# Reading the interface of a nanobody designed against SdpR

The target is SdpR, a bacterial transcriptional repressor. The site is a largely helical surface with adjoining loops, where hydrophobic side chains lie among charged and polar ones.

Target sequence: MATLTKDYGKYALLMKALGDETRAKIFDMLSEGEKCACNILEEFNITQPTLSYHMKILCESGLVNSRRDGVWTKYSINKESLDTIKIFFDDINMRFGK

Starting nanobody (VHH): QVQLVESGGGLVQPGGSLRLSCAASGISIDDAFAGWYRQAPGKQRELVARSLFGVITEYADSVKGRFTISRDNDKSTVYLQMNSLKPEDTAVYYCNIEGLGSYSEDVIDSWGQGTQVTVSS

Predicted starting complex, target first:
Amino acid sequence: MATLTKDYGKYALLMKALGDETRAKIFDMLSEGEKCACNILEEFNITQPTLSYHMKILCESGLVNSRRDGVWTKYSINKESLDTIKIFFDDINMRFGK
Amino acid sequence: QVQLVESGGGLVQPGGSLRLSCAASGISIDDAFAGWYRQAPGKQRELVARSLFGVITEYADSVKGRFTISRDNDKSTVYLQMNSLKPEDTAVYYCNIEGLGSYSEDVIDSWGQGTQVTVSS
Repeated sequence: MATLTKDYGKYALLMKALGDETRAKIFDMLSEGEKCACNILEEFNITQPTLSYHMKILCESGLVNSRRDGVWTKYSINKESLDTIKIFFDDINMRFGK
Repeated sequence: QVQLVESGGGLVQPGGSLRLSCAASGISIDDAFAGWYRQAPGKQRELVARSLFGVITEYADSVKGRFTISRDNDKSTVYLQMNSLKPEDTAVYYCNIEGLGSYSEDVIDSWGQGTQVTVSS
């Protein structure tokens, strides 16, 4: 690894996607495993259009994967994207901590 | 409440350039999907360009390399720079913003009234 190129645009995108109270709570809920839109909608007391808006942001950012299962859309955490954020912060913390 | 004001359309010769602007009020563009669509006579409205946070961008194949979507969050304005214009780019261009209202947590899917772009000799 002769040169490490940090992708600050990707870091910023992922952090902006999580930088909302509702999206942070949804992302945390998905730590329990894959959920359908119906399960998420029931737990957050939000409208379906509002959920759809938040899920589009999470999915297009790469934080959340979606798949169609019949008439239902199911969502799960994208581990690679989560790891990207974790590694970014771990690197900063290691250098800051001396 | 929500208002999208488009400007910058007009008549231009092939090979020319135009810059479209969409000034938004009553809706935040910071977290919004912002895009430009176009509709030629007798055709359905089609996506031209779309962005999220200014970092995820999508372009129609027919405009790649010629058109650039951008935004200025401080001015609540979305732009479409159109270069190397061709007669087939002639259409009414619509700004679309899907986001949360400035004083509401309700999702709002807003469209401008459109601005005419005509590319002709």

Residues are numbered sequentially along each chain, not by an antibody scheme. All structures and effects on binding here are computational judgments of a predicted interface, not measurements.

In the starting model, the binder's CDR1 sets Phe33 against target Tyr53, Lys56, Ile57 and Glu60, while CDR2 covers the area around target Leu13 and CDR3 reaches target Pro49, Thr50 and Tyr53. Salt bridges join binder Asp31, Arg50 and Glu98 to target Arg23, Glu60 and Lys56, respectively. Each candidate is built on, and compared with, the best design so far, called the baseline.

## I56A

I56A is predicted to be damaging. Binder Ile56, in CDR2, rests against target Leu13 and Glu60, whereas alanine keeps no lasting contact. Binder Leu52 picks up Leu13, but that apparently cannot make up for the missing bulk. The baseline stays.

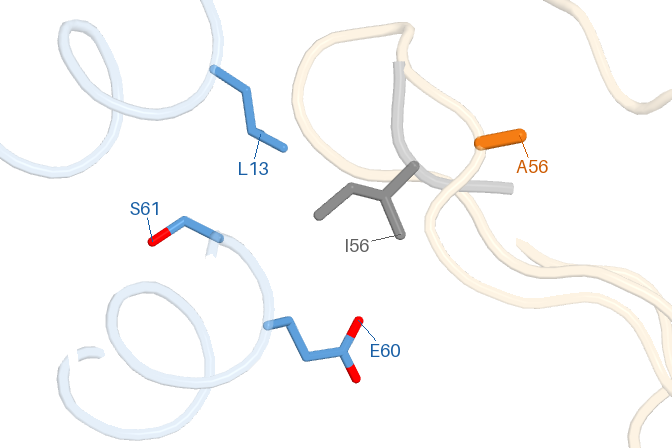
I56A beside target Leu13, Glu60 and Ser61, with the old side chain gray, the new one orange and the target's residues blue. Only one of the repeated predictions is pictured each time, with dashes for its possible hydrogen bonds; some don't hold up in repeat predictions, and the text doesn't count them.

## V55I

With V55I, predicted affinity increases. Valine at this CDR2 position reaches only target Leu13, while isoleucine also meets Ala12 and Lys16. Its extra carbon probably buries more nonpolar surface, which can include the hydrocarbon stem of a lysine. This candidate becomes the baseline.

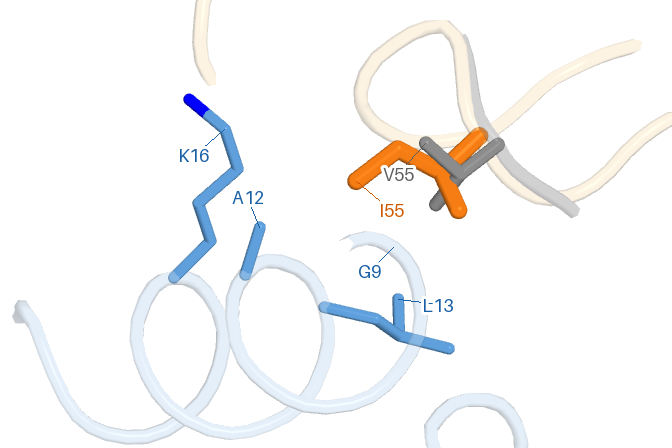
V55I with target Gly9, Ala12, Leu13 and Lys16.

## F33L/L100M/E105Y

Predicted affinity decreases sharply for F33L/L100M/E105Y. Of the target residues under binder Phe33, leucine retains only Lys56, and binder Ile56 also loses target Glu60. In CDR3, Met100 adds target Thr50 to the existing Tyr53 contact, while Tyr105 only grazes Thr50, as glutamate does. Losing the ring is a plausible cause, though the changes are not separated, and none is kept.

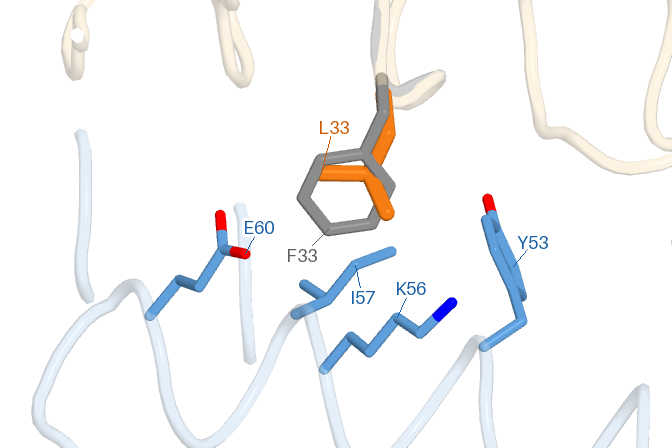
F33L with target Tyr53, Lys56, Ile57 and Glu60.

## L100D/D106A

This CDR3 pair, L100D/D106A, is predicted to be strongly deleterious. Binder position 100 trades its packing against target Tyr53 for a negative charge near target Asp20, where repulsion is likely. Binder Asp106 only brushes target Thr47 and Thr50, so alanine gives up little visible contact. The baseline is unchanged.

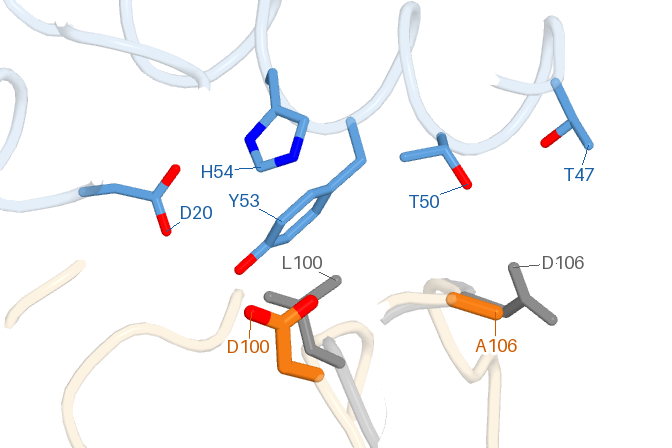
L100D/D106A with target Asp20, Thr47, Thr50, Tyr53 and His54.

## F33E/F53Y/E98K

F33E/F53Y/E98K is predicted to be severely damaging. Binder Glu33 forms a salt bridge with target Lys56, but forfeits the ring's packing and lies near the like-charged target Glu60. In CDR2, tyrosine keeps the contacts of binder Phe53 with target Leu13 and Lys16 but loses Ala17 and Ile57. In CDR3, Lys98 gives up the glutamate's bridge to Lys56 and most of its contact with target Tyr53.

Elsewhere, binder Arg50 comes close to Lys56, another like charge, and binder Asp31 parts from target Arg23. The new salt bridge seems a poor exchange for all this, and the candidate is dropped.

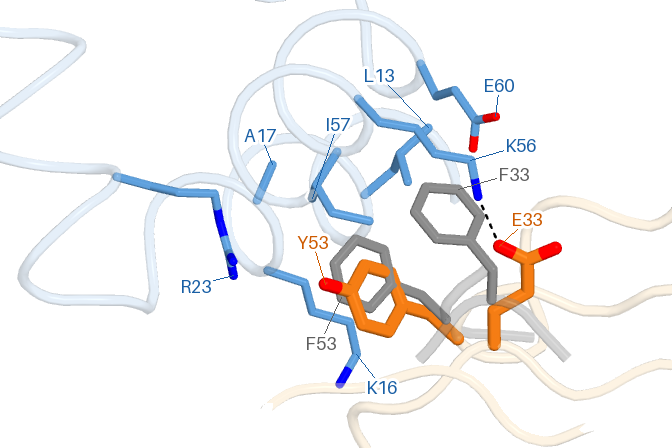
F53Y and F33E with target Leu13, Lys16, Ala17, Arg23, Lys56, Ile57 and Glu60.

## I56L

I56L is predicted to be neutral. Leucine matches the binder's isoleucine in size and meets the same target residues, Leu13 and Glu60, so the branching pattern appears to matter little. The baseline retains Ile56.

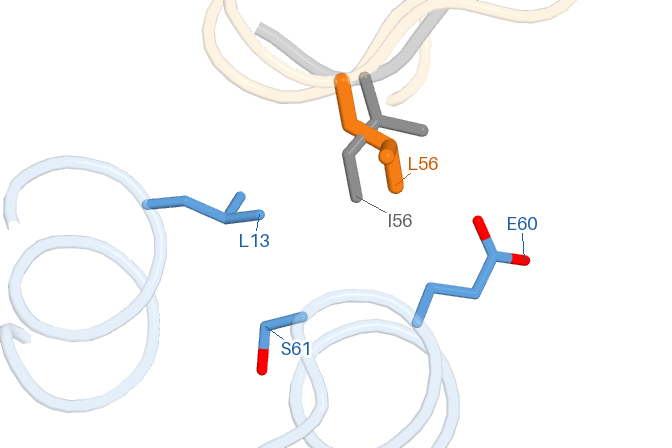
I56L with target Leu13, Glu60 and Ser61.

## I56F

For I56F, predicted affinity decreases. The binder's new ring still lies against target Leu13 and Glu60, so the contacts do not explain the drop. Taken with alanine and leucine, it suggests that a medium-sized aliphatic side chain fits best. Ile56 stays.

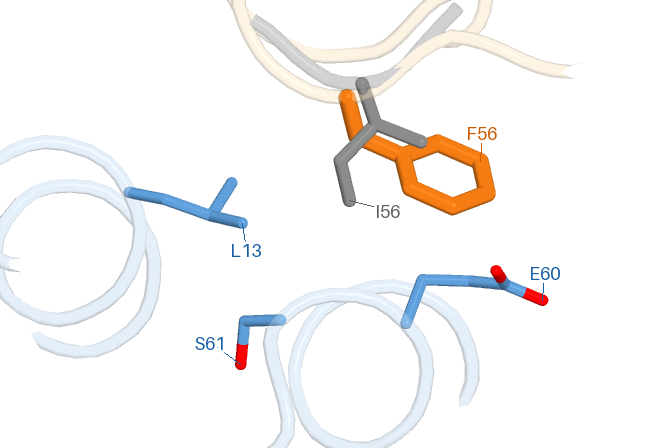
I56F with target Leu13, Glu60 and Ser61.

## A32S/F33Y/I55S

The combination A32S/F33Y/I55S is predicted to be deleterious. In the binder's CDR1, Ser32 skims target Tyr53 as alanine does, and Tyr33 preserves the ring's packing while adding a hydrogen bond to target Glu60. Binder Ser55, however, loses target Ala12 and Lys16 and hardly reaches Leu13, and the bridge from binder Asp31 to target Arg23 disappears. These losses may outweigh the new bond, leaving the merit of Tyr33 alone unknown. Nothing is carried forward.

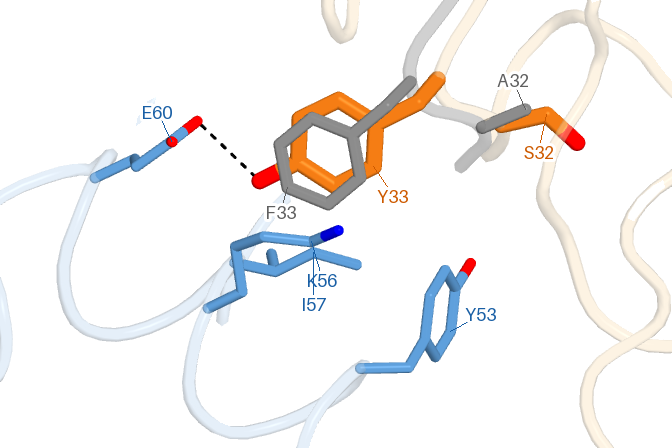
F33Y and A32S with target Tyr53, Lys56, Ile57 and Glu60.

## F33I

On its own, F33I is predicted to be damaging. Isoleucine still meets target Tyr53, Lys56 and Ile57, but no longer Glu60. Hydrophobicity alone therefore seems insufficient, and the broad ring probably spans this stretch of helix better. The binder keeps Phe33.

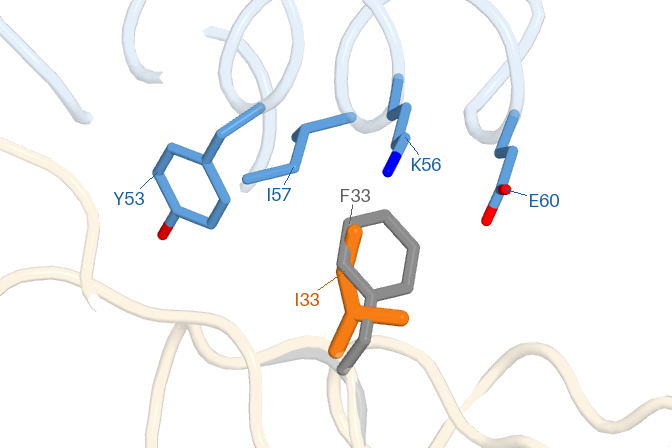
F33I with target Tyr53, Lys56, Ile57 and Glu60.

## S28T/D106E

S28T/D106E is predicted to be advantageous. Binder position 28, in CDR1, makes no persistent target contact with either residue. In CDR3, where Asp106 only brushes the target, glutamate lies against target Thr47 and hydrogen-bonds to its backbone and side chain, as well as to Thr50. An added methylene presumably brings the carboxylate within reach, although D106E is not tested alone. Both changes enter the baseline.

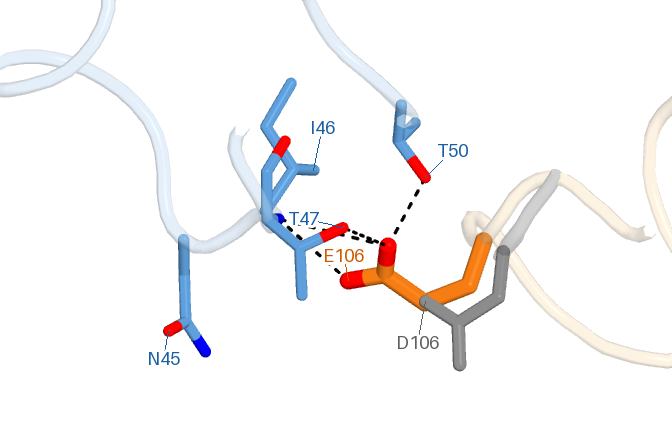
D106E with target Asn45, Ile46, Thr47 and Thr50.

## A34V/G101S/E105G

Predicted affinity increases with A34V/G101S/E105G. Binder positions 34 in CDR1 and 101 in CDR3 have no stable target contact before or after, and position 105 goes from grazing target Ile46 and Thr50 to grazing Thr50 alone. Elsewhere, binder Asp31 gains a further hydrogen bond to target Tyr53, while binder Arg50 moves near the like-charged target Lys56. The direct contacts do not explain the gain, which may come from altered loop shape. All three changes join the baseline.

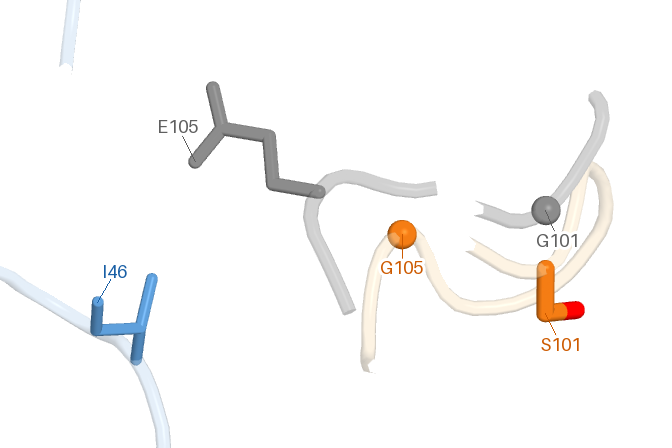
E105G and G101S with target Ile46.

## S104T

S104T is predicted to be tolerated, with little change either way. Neither side chain at this CDR3 position engages the target consistently, so the added methyl presumably has nothing to bury. The baseline keeps Ser104.

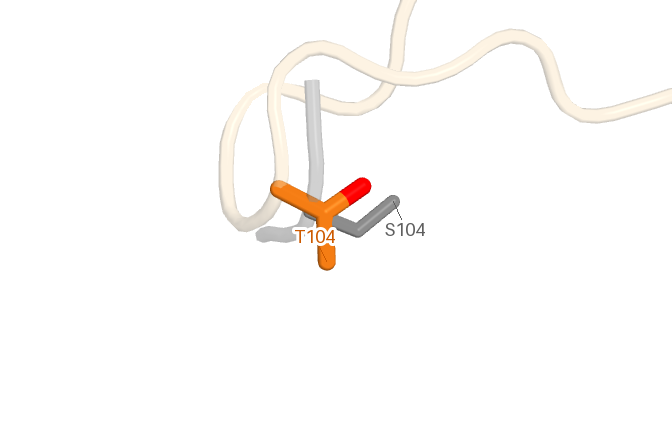
S104T, with no target residue close enough to be drawn.

## I56N/L100E

With I56N/L100E, predicted affinity decreases steeply. Binder Asn56 stays against target Leu13 but exchanges packing with Glu60 for a hydrogen bond to its backbone. Binder Glu100 only skims target Tyr53 and His54, where leucine rests firmly on Tyr53. Hydrogen bonds from binder Asp31 to target Tyr53 and from binder Glu106 to target Thr47 are also lost. Polar replacements for these hydrophobic residues may loosen the wider interface, and neither is retained.

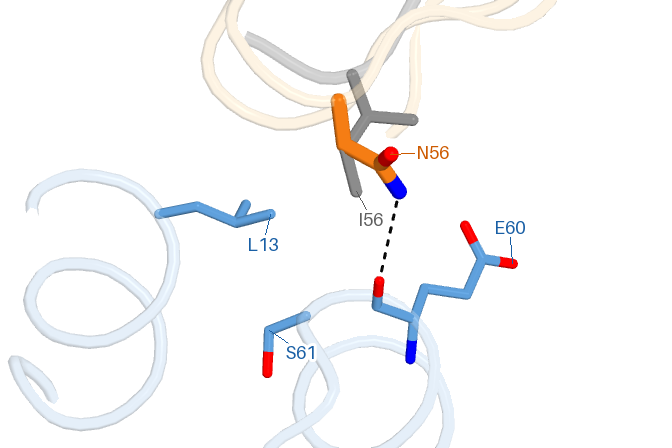
I56N with target Leu13, Glu60 and Ser61.

## R50K/G99D/G105S

R50K/G99D/G105S is predicted to be highly deleterious. In CDR2, Lys50 keeps the salt bridge to target Glu60 and no longer crowds target Lys56. In CDR3, Asp99 and the backbone of Ser105 turn glancing contacts into hydrogen bonds with target Tyr53 and Thr50, respectively.

Binder Asp31, however, loses its bridge to target Arg23 and a hydrogen bond to Tyr53, even as it moves away from the like-charged target Asp20. The local gains may come at the cost of displacing CDR1. The baseline stands.

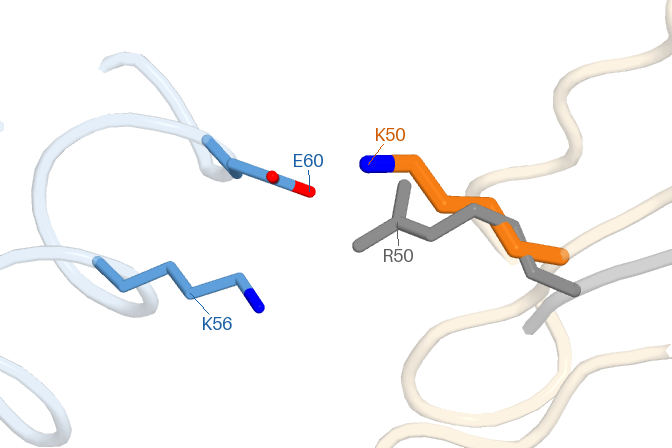
R50K with target Lys56 and Glu60.

## D30S

Predicted affinity is essentially unchanged by D30S. Unlike its CDR1 neighbor Asp31, binder Asp30 has no sustained contact with the target, and neither does serine. Its charge appears dispensable, but the change is not adopted.

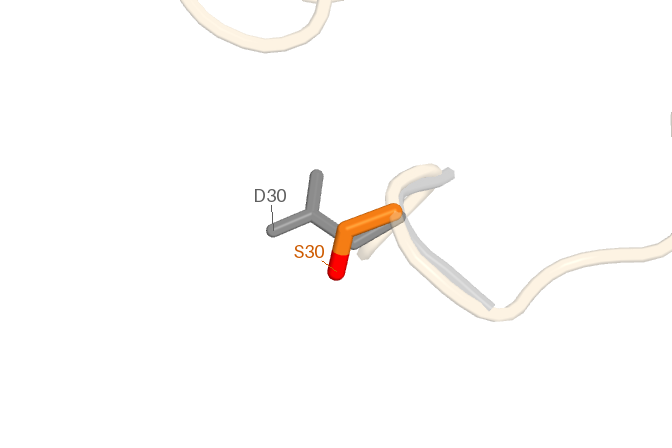
D30S, with no target residue near enough to appear.

## D31E/F33M/G99K

D31E/F33M/G99K is predicted to be very damaging. Despite keeping its charge, binder Glu31 loses the aspartate's bridge to target Arg23 and its hydrogen bonds to target Tyr53. Binder Met33 misses target Glu60, as isoleucine does, and binder Lys99 grazes Tyr53 much like glycine. Elsewhere in the binder, Glu58 approaches the like-charged Glu60 and Leu100 gains target His54. Weaker CDR1 contacts are a likely cause, though no single change can be blamed. The candidate is set aside.

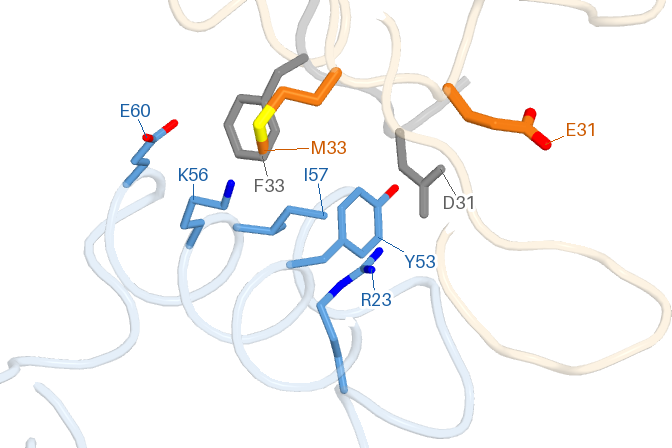
F33M and D31E with target Arg23, Tyr53, Lys56, Ile57 and Glu60.

## I56L/G99R/L100Y

For I56L/G99R/L100Y, predicted affinity decreases greatly. Binder Leu56 keeps target Leu13 and Glu60 and is predicted to be neutral alone, which points toward the CDR3 changes. Binder Arg99 makes only slight contact with target Tyr53, as glycine does, while binder Tyr100 extends the packing from Tyr53 to target Thr50 and His54. Yet binder Asp31 shifts away from target Asp20 and loses both the Arg23 bridge and a hydrogen bond to Tyr53. Added bulk in CDR3 may disturb CDR1, and the baseline is retained.

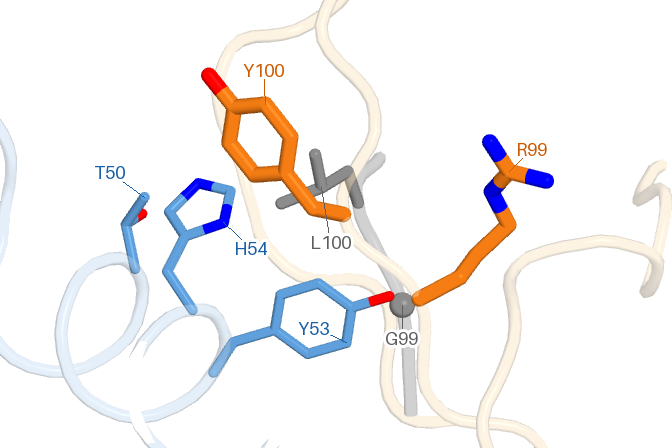
L100Y and G99R with target Thr50, Tyr53 and His54.

## The resulting design

The best design carries S28T/A34V/V55I/G101S/E105G/D106E. Its predicted affinity is far higher than that of the starting nanobody, and its interface is modelled with confidence.

Final sequence: QVQLVESGGGLVQPGGSLRLSCAASGITIDDAFVGWYRQAPGKQRELVARSLFGIITEYADSVKGRFTISRDNDKSTVYLQMNSLKPEDTAVYYCNIEGLSSYSGEVIDSWGQGTQVTVSS

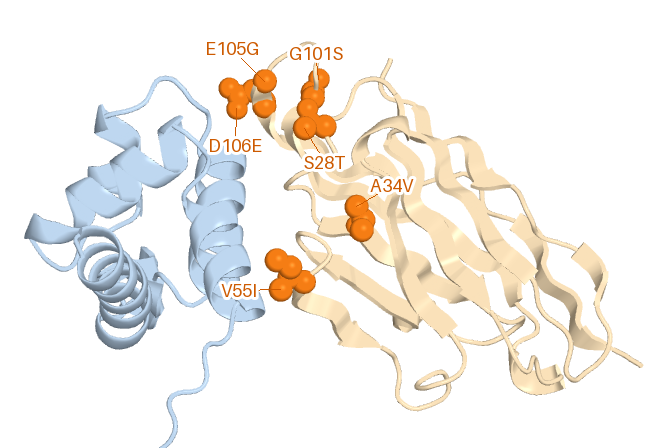
The whole final complex, with the target pale blue, the binder pale orange and side chains that differ from the start as orange spheres.

## What SdpR wants from a binder

The predictions favor a hydrophobic core with closely fitted polar contacts around it. At binder position 33, they prefer phenylalanine to isoleucine for spanning target Tyr53, Lys56, Ile57 and Glu60. Around target Leu13, they favor isoleucine at binder position 55 and isoleucine or leucine at 56, where alanine and phenylalanine both fare worse. Binder Phe53 also covers this patch, while binder Leu100 and Val107 rest on target Tyr53.

The favored model pairs binder Asp31 with target Arg23 and Tyr53, binder Arg50 with target Glu60, and binder Glu98 with target Lys56. Binder Glu106 reaches the hydrogen-bond donors of target Thr47 and Thr50. Support for these polar residues comes from contacts and combined changes, so it is less direct.

With the same caveat, the predictions disfavor acidic residues at binder positions 33 and 100, near target Glu60 and Asp20, and charged replacements for binder Gly99. Every candidate that breaks the bridge from binder Asp31 to target Arg23 has lower predicted affinity, even when it adds contacts elsewhere.